# Minibinder variants against a Lachnospiraceae flavodoxin domain-containing protein

The target was a flavodoxin domain-containing protein from Lachnospiraceae.

Target sequence: MRKAIVYASVHHGNTEKLVKRIAEECQVDLIDAVKQSDADLSSYDMIGFASRIYFSKFHQSILEFAEKNLPVDKKIFLICTYGGSANYKTIEQILDKRHASVVGNHVKY

Starting binder: VNEDGLYEHNVGFLLIDEQGNRRRFRMTVRYPSPEIADAVMARANRDFILLVRDAVERWERESQ

Folding the sequences together gives this model.
Amino acid sequence: MRKAIVYASVHHGNTEKLVKRIAEECQVDLIDAVKQSDADLSSYDMIGFASRIYFSKFHQSILEFAEKNLPVDKKIFLICTYGGSANYKTIEQILDKRHASVVGNHVKY
Amino acid sequence: VNEDGLYEHNVGFLLIDEQGNRRRFRMTVRYPSPEIADAVMARANRDFILLVRDAVERWERESQ
């Protein structure tokens, strides 16, 4: 199974440190969404998204990357760090568009 | 700083399968001062990384 983590890490690099350590424990390719806006994710079976929470949401680079590049029919995981509250709704809506085409009879868009 | 006068670090993890089933967990650590924040966060992140690994590997076995 091929796995990737798409991450956005700014300022202090805490998210980058976290995902690099995850990659040391798992076979996971790392993709820096801040440095690249495009990737072919079709060869991955499982795709992660990681960032610190900003204004209760994942970093904008993560949201844009998922909207642009995420294929249908993938297992998804989310990783976030935060000090207050987190709201997954915005990124879940992006994922649900692609997942809804998979769930049940593969059509919900 | 939370309502107990402690600093808080949260690390969240969410799995979504092809069917839309969700498995979520969160690890929270609290600490009394910013001076130990790096050490506390490093320890919490280490434990969280192992939980993520175990969850991903279990998911692979159950889904494959």

All structures, and all verdicts on whether a substitution strengthened, weakened or preserved binding, were computed rather than measured.

## 1. F13L

Phe13, in the binder's first strand, lay against target Phe77 and Ile79. With leucine there, predicted affinity rose sharply, and the variant became the incumbent. Leu13 kept only the Phe77 contact, while binder Glu18 gained target Asp73 and Lys74, and binder Glu60 reached target Met46. The smaller hydrophobic side chain may have let the binder settle more closely.

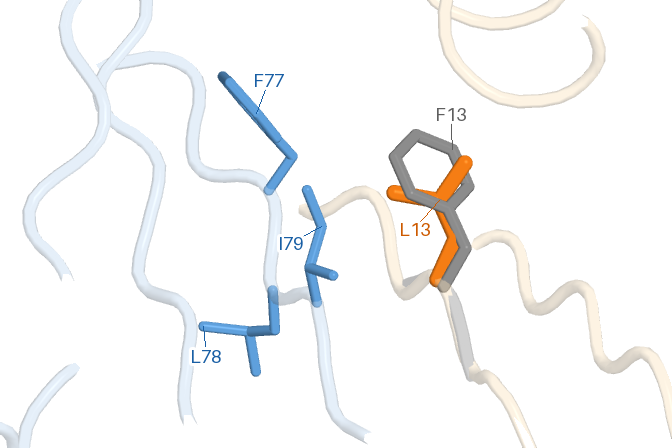
F13L beside target Phe77, Leu78 and Ile79, with the old side chain gray, the new one orange and target residues blue. Throughout, dashed lines are the polar contacts of just the one model drawn; the discussion ignores those that don't recur across predictions.

## 2. V11F

Val11, on the same binder strand, touched target Thr81. The phenylalanine variant outperformed the incumbent in silico and replaced it. Phe11 still met Thr81, and binder Val52 gained target Ile79, although some contacts elsewhere lapsed. The ring probably covered this surface more fully than valine had.

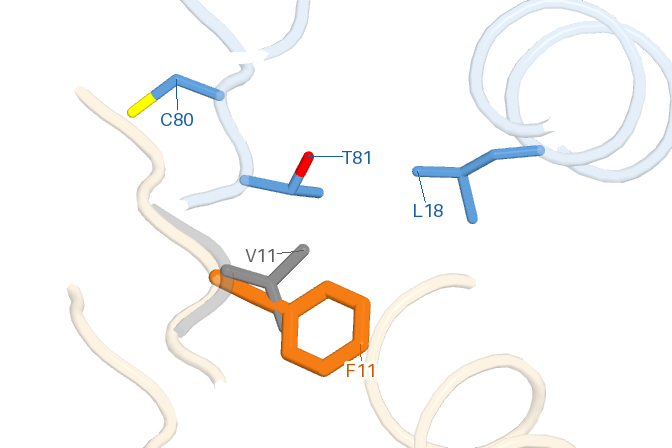
V11F with target Leu18, Cys80 and Thr81.

## 3. F11Y

This substitution added a hydroxyl to binder Phe11, which rested on target Thr81. Predicted affinity was essentially unchanged, so phenylalanine stayed. Tyr11 made the same contact, suggesting that the ring mattered and the hydroxyl added little.

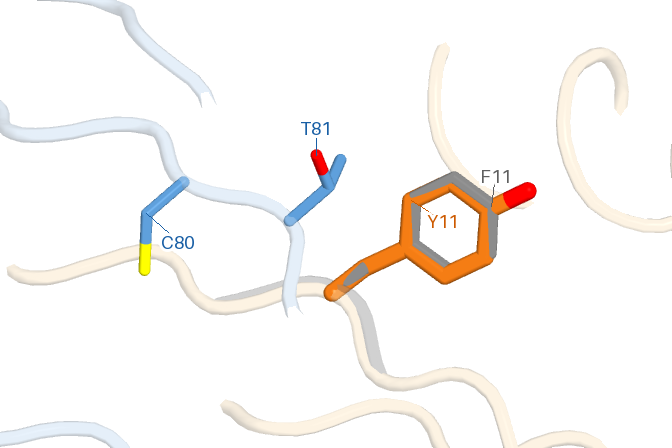
F11Y with target Cys80 and Thr81.

## 4. R26I

Arg26, in the binder's second strand, only grazed target Tyr82. The isoleucine variant was level with the incumbent by the score and was not kept. Ile26 was just as marginal a neighbor of Tyr82, which may explain why exchanging a charge for a hydrophobic group mattered so little.

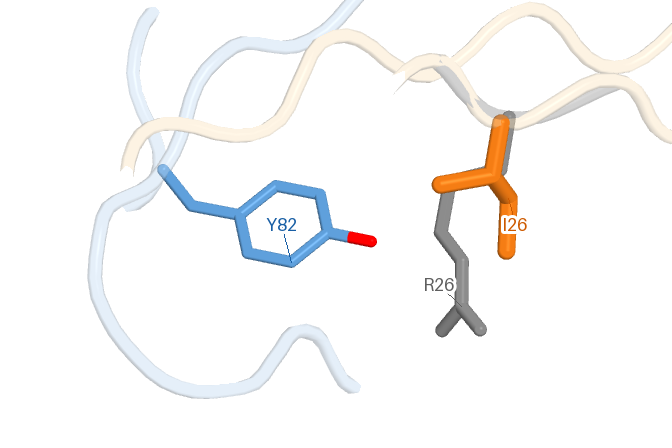
R26I with target Tyr82.

## 5. N10Y

Binder Asn10, in the first strand, lay against target Tyr82, paired with it backbone to backbone and made a further hydrogen bond to its main chain. Tyrosine was expected neither to help nor to hurt, and Asn10 remained. Tyr10 lost the extra bond but preserved the pairing and reached target Gly83. The backbone pairing, which many side chains allow, seemed to be the important part.

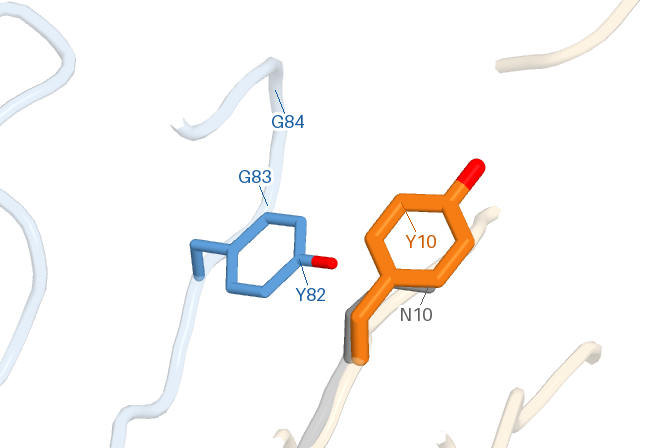
N10Y with target Tyr82, Gly83 and Gly84.

## 6. E60G

Glu60, late in the binder's helix, touched target Met1 and formed a salt bridge with target Lys3. The glycine variant underperformed in silico and was dropped. Gly60 had no salt bridge and only skimmed target Met1 and Met46. Lost side-chain contact could account for the decline, as could glycine's tendency to destabilize helices.

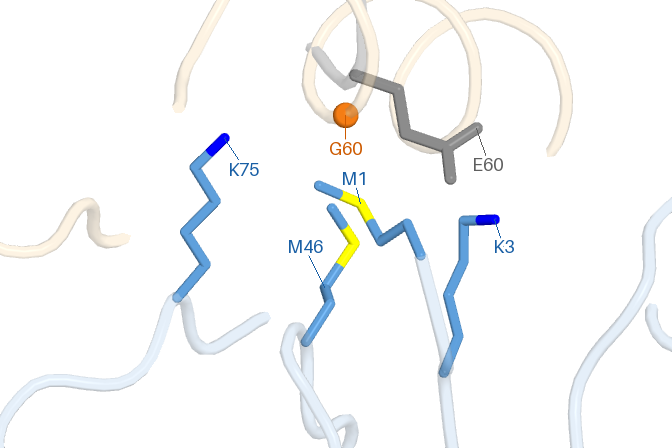
E60G with target Met1, Lys3, Met46 and Lys75.

## 7. H9V, N10Q and R22Q

In the binder's first strand, His9 brushed target Thr81 and Tyr82, and Asn10 paired with Tyr82. Arg22, in its second strand, formed salt bridges with target Glu92 and Asp96. Together the substitutions left predicted affinity about where it was, and none was retained.

Val9 remained peripheral, while Gln10 kept the pairing and hydrogen-bonded to target Tyr82 and the Gly84 backbone. Gln22 replaced the salt bridges with a hydrogen bond to Glu92. Either those bridges contributed little or the gains offset their loss.

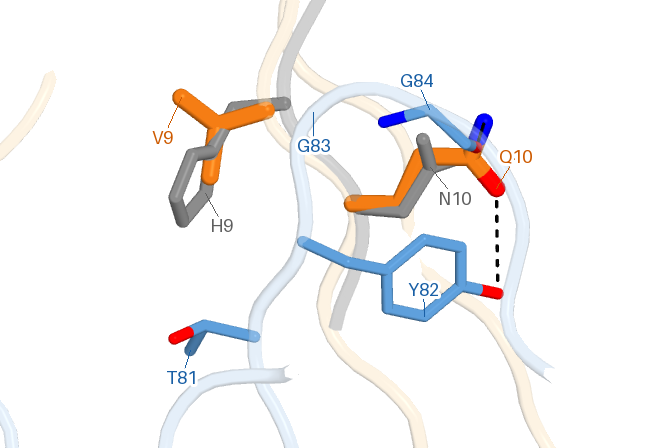
N10Q and H9V with target Thr81, Tyr82, Gly83 and Gly84.

## 8. I49A

Ile49, in the binder's helix, contacted Leu18, Arg21, Ile22 and Glu25 on a target helix. The alanine variant was expected to be a stronger binder and became the incumbent. Ala49 touched only Arg21 and Ile22, but binder Phe11 and Asn45 both gained target Leu18, and Asn45 hydrogen-bonded to target Asn14. Removing a bulky, branched side chain plausibly let the helices fit together better, and alanine also favors helix formation.

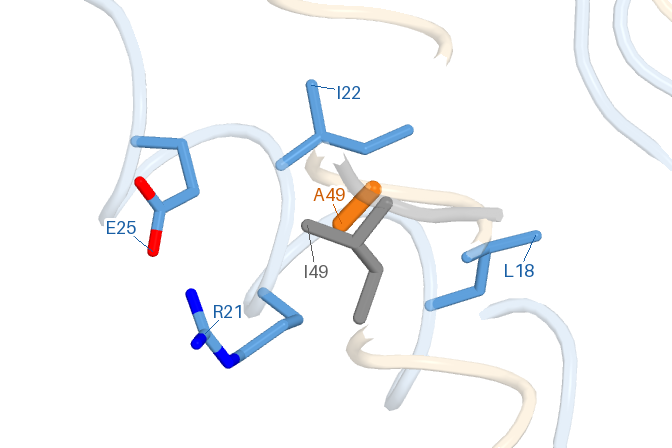
I49A with target Leu18, Arg21, Ile22 and Glu25.

## 9. L13Q, L50V and V56I

Binder Leu13 sat against target Phe77. In the binder's helix, Leu50 touched target Glu25, and Val56 met target Lys3 and Met46. Predicted affinity fell steeply, and the incumbent stood.

Gln13 lost Phe77, and binder Glu18 lost its salt bridge to target Lys75. Val50 and Ile56 kept their predecessors' partners, with Ile56 adding Phe77. A polar amide at a hydrophobic site was the likeliest cause, although L13Q was not tested alone.

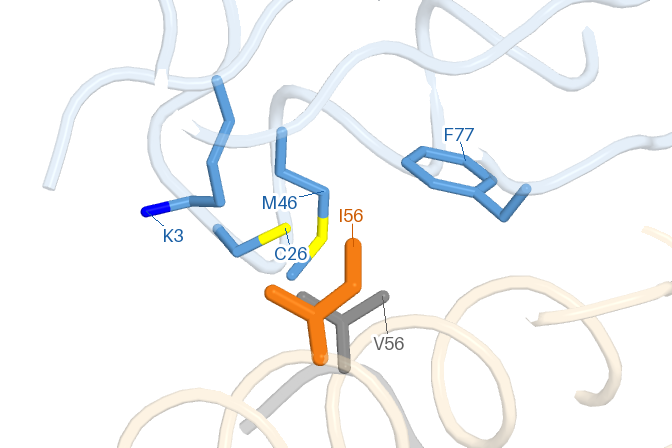
V56I with target Lys3, Cys26, Met46 and Phe77.

## 10. N10V, G12L and R53H

Asn10 and Gly12 of the binder's first strand made backbone hydrogen bonds with target Tyr82 and Cys80, respectively, and Arg53 of its helix formed a salt bridge with target Glu25. The variant roughly matched the incumbent in silico and was set aside.

Both backbone pairings survived, and Leu12 added side-chain contact with Cys80. His53 touched target Glu25 and Cys26 without a salt bridge. The strand pairing again appeared tolerant of different side chains.

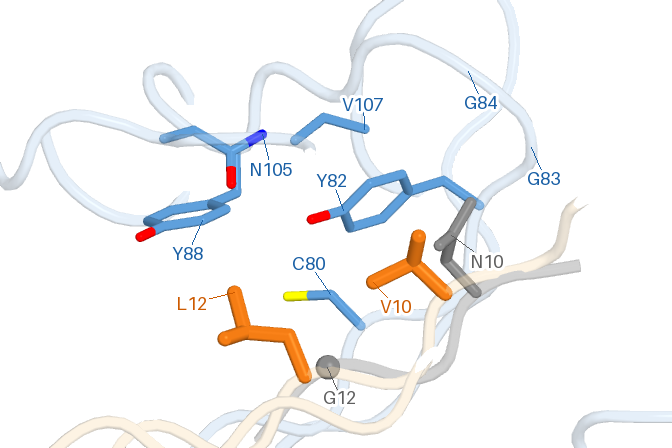
N10V and G12L with target Cys80, Tyr82, Gly83, Gly84 and Tyr88 among the surrounding residues.

## 11. F11Y

Tyrosine was tried again, now that binder Phe11 touched target Leu18 as well as Thr81. Predicted affinity held steady, and Phe11 was retained. Tyr11 kept both partners with no changes elsewhere, consistent with the two rings being interchangeable here.

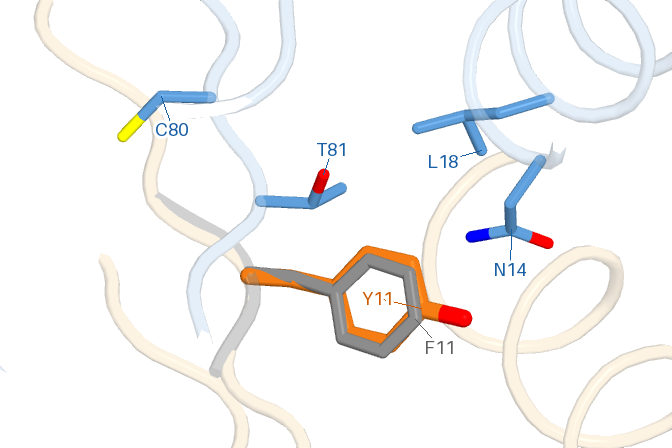
F11Y with target Asn14, Leu18, Cys80 and Thr81.

## 12. F11R

Arginine replaced the same binder ring that spanned target Leu18 and Thr81. This variant was inferior by the score and was discarded. Arg11 made only glancing contact with both, and binder Asn45 lost its hydrogen bond to target Asn14. A flexible, charged chain was probably a poor substitute for a flat ring beside leucine.

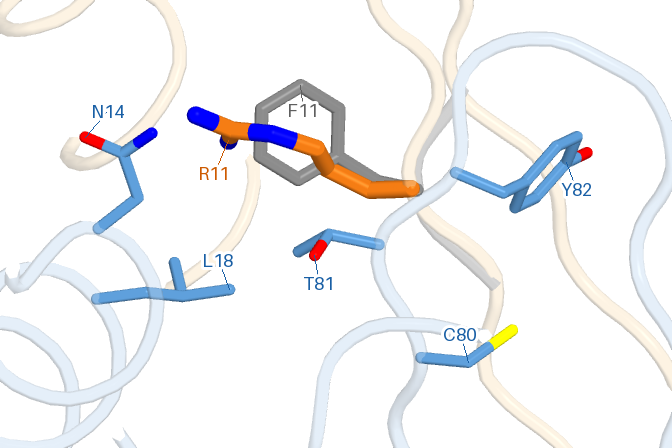
F11R with target Asn14, Leu18, Cys80, Thr81 and Tyr82.

## 13. E18Y, R53Y and V56I

Glu18, in a binder loop, lay along target Asp73, Lys74 and Lys75, forming a salt bridge with the last. Binder Arg53 paired with target Glu25, and binder Val56 touched target Lys3 and Met46. The variant was expected to be a weaker binder, so the incumbent remained.

Tyr18 kept Asp73 and made a backbone hydrogen bond to target His99, Tyr53 met target Glu25 and Cys26, and Ile56 exchanged Met46 for target Phe77. Both salt bridges were gone. Since variant 10 had tolerated losing the one from Arg53, the Glu18 bridge was the stronger suspect, but the effects could not be separated.

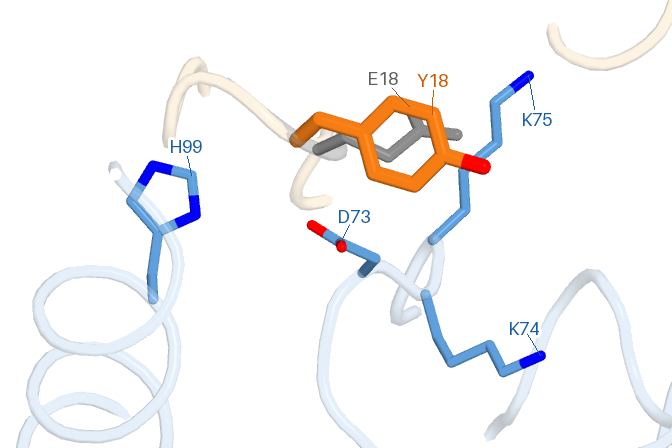
E18Y with target Asp73, Lys74, Lys75 and His99.

## 14. L6S, N45R and V56L

Leu6, in a binder loop, had no consistent target partner. In the binder's helix, Asn45 hydrogen-bonded to target Asn14 and touched target Leu18, while Val56 met target Lys3 and Met46. The combination made no clear difference in silico and was not carried forward.

Ser6 stayed out of the interface. Arg45 kept Leu18 but lost the hydrogen bond and approached the like charge of target Lys17, while Leu56 traded Met46 for target Phe77. A penalty at one site might have hidden a benefit at the other.

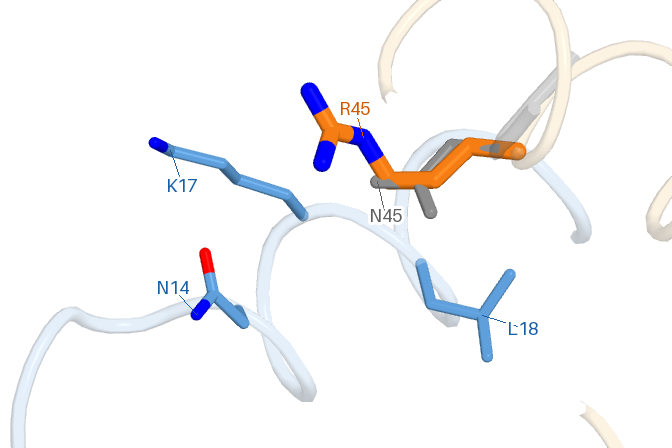
N45R with target Asn14, Lys17 and Leu18.

## 15. R26E, L50R and V56L

On the binder, Arg26 lay at the edge of target Tyr82, Leu50 touched target Glu25, and Val56 rested on target Lys3 and Met46. This variant was superior by the score, and all three substitutions entered the incumbent.

Glu26 remained marginal. Arg50 formed a salt bridge with Glu25 despite the nearby positive charge of target Arg21, and Leu56 added target Phe77 while keeping both earlier partners. The new charge pair and fuller hydrophobic contact were both plausible contributors, but no substitution was isolated.

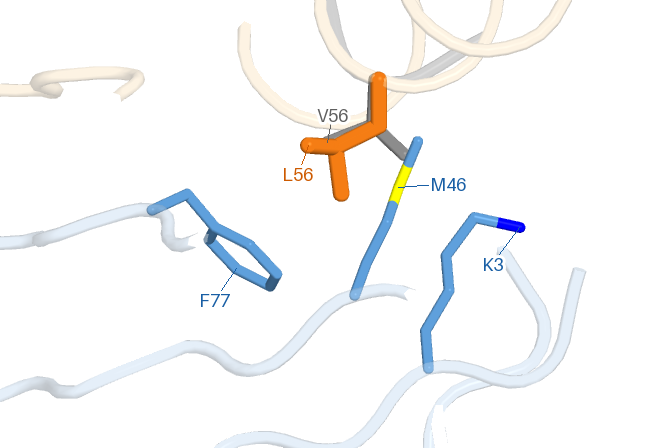
V56L with target Lys3, Met46 and Phe77.

## 16. L56F

Binder Leu56 was nestled among target Lys3, Met46 and Phe77. Phenylalanine left predicted affinity much the same, and leucine stayed. Phe56 additionally reached target Cys26, but contacts elsewhere lapsed, including that of binder Val52 with target Ile79. The site apparently accepted more bulk without rewarding it.

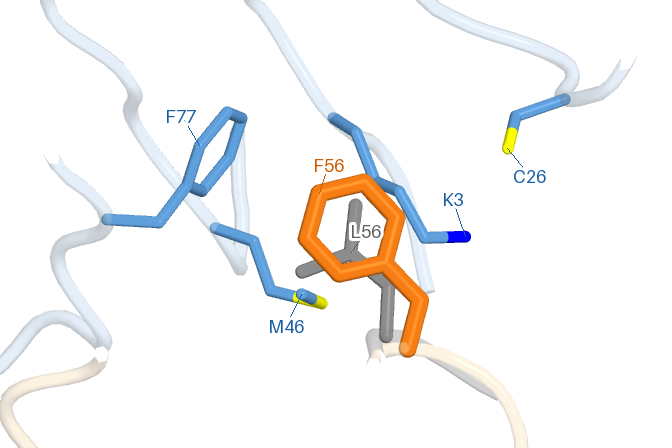
L56F with target Lys3, Cys26, Met46 and Phe77.

## 17. E60Y

Binder Glu60 touched target Met1, hydrogen-bonded to its backbone and formed a salt bridge with target Lys3. The tyrosine variant performed on a par with the incumbent in silico and did not replace it. Tyr60 still lay against Met1 but made neither polar interaction. Taken with E60G, this suggested that side-chain contact or helix stability mattered more here than charge.

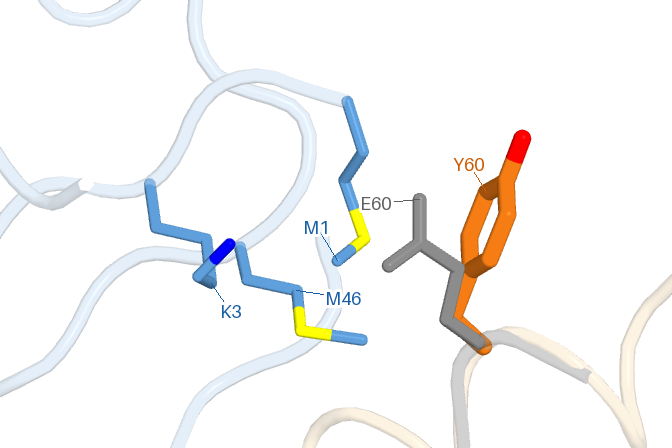
E60Y with target Met1, Lys3 and Met46.

## Final design

Variant 15 was the best overall and far outperformed the starting binder in silico, with a confidently predicted interface. It carried V11F, F13L, R26E, I49A, L50R and V56L.

Final sequence: VNEDGLYEHNFGLLLIDEQGNRRRFEMTVRYPSPEIADAVMARANRDFARLVRDALERWERESQ

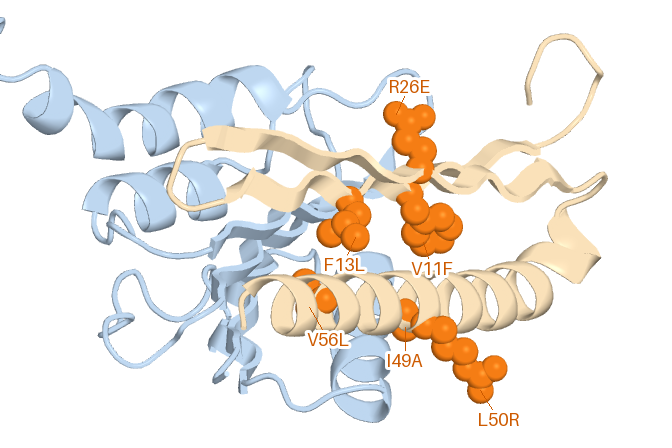
The final complex, with the target pale blue, the binder pale orange and side chains that differ from the start as orange spheres.

## What the predictions favored

The modelled interface rested on a binder strand and helix. Strand positions 10, 12, 14 and 16 paired through their backbones with target Tyr82, Cys80, Leu78 and Ile76, and positions 10 and 12 tolerated other side chains. Between these anchors, the predictions favored an aromatic ring at 11, against target Leu18 and Thr81, and above all leucine over phenylalanine at 13, against target Phe77.

Along the binder's helix, they favored a small residue, alanine, at 49 and accepted glutamate or tyrosine at 60. Leucine and phenylalanine served about equally at 56, facing target Met46 and Phe77. Support for binder Arg50 opposite target Glu25, and for binder Glu18 opposite target Lys75, came only from combined substitutions. Binder Leu14, Ile16, Val52 and Trp59 also supplied hydrophobic contact but were never varied.

The predictions argued against arginine at binder position 11, isoleucine's bulk at 49 and glycine at 60, and, less certainly, against a polar residue at 13 or loss of the acidic side chain at 18.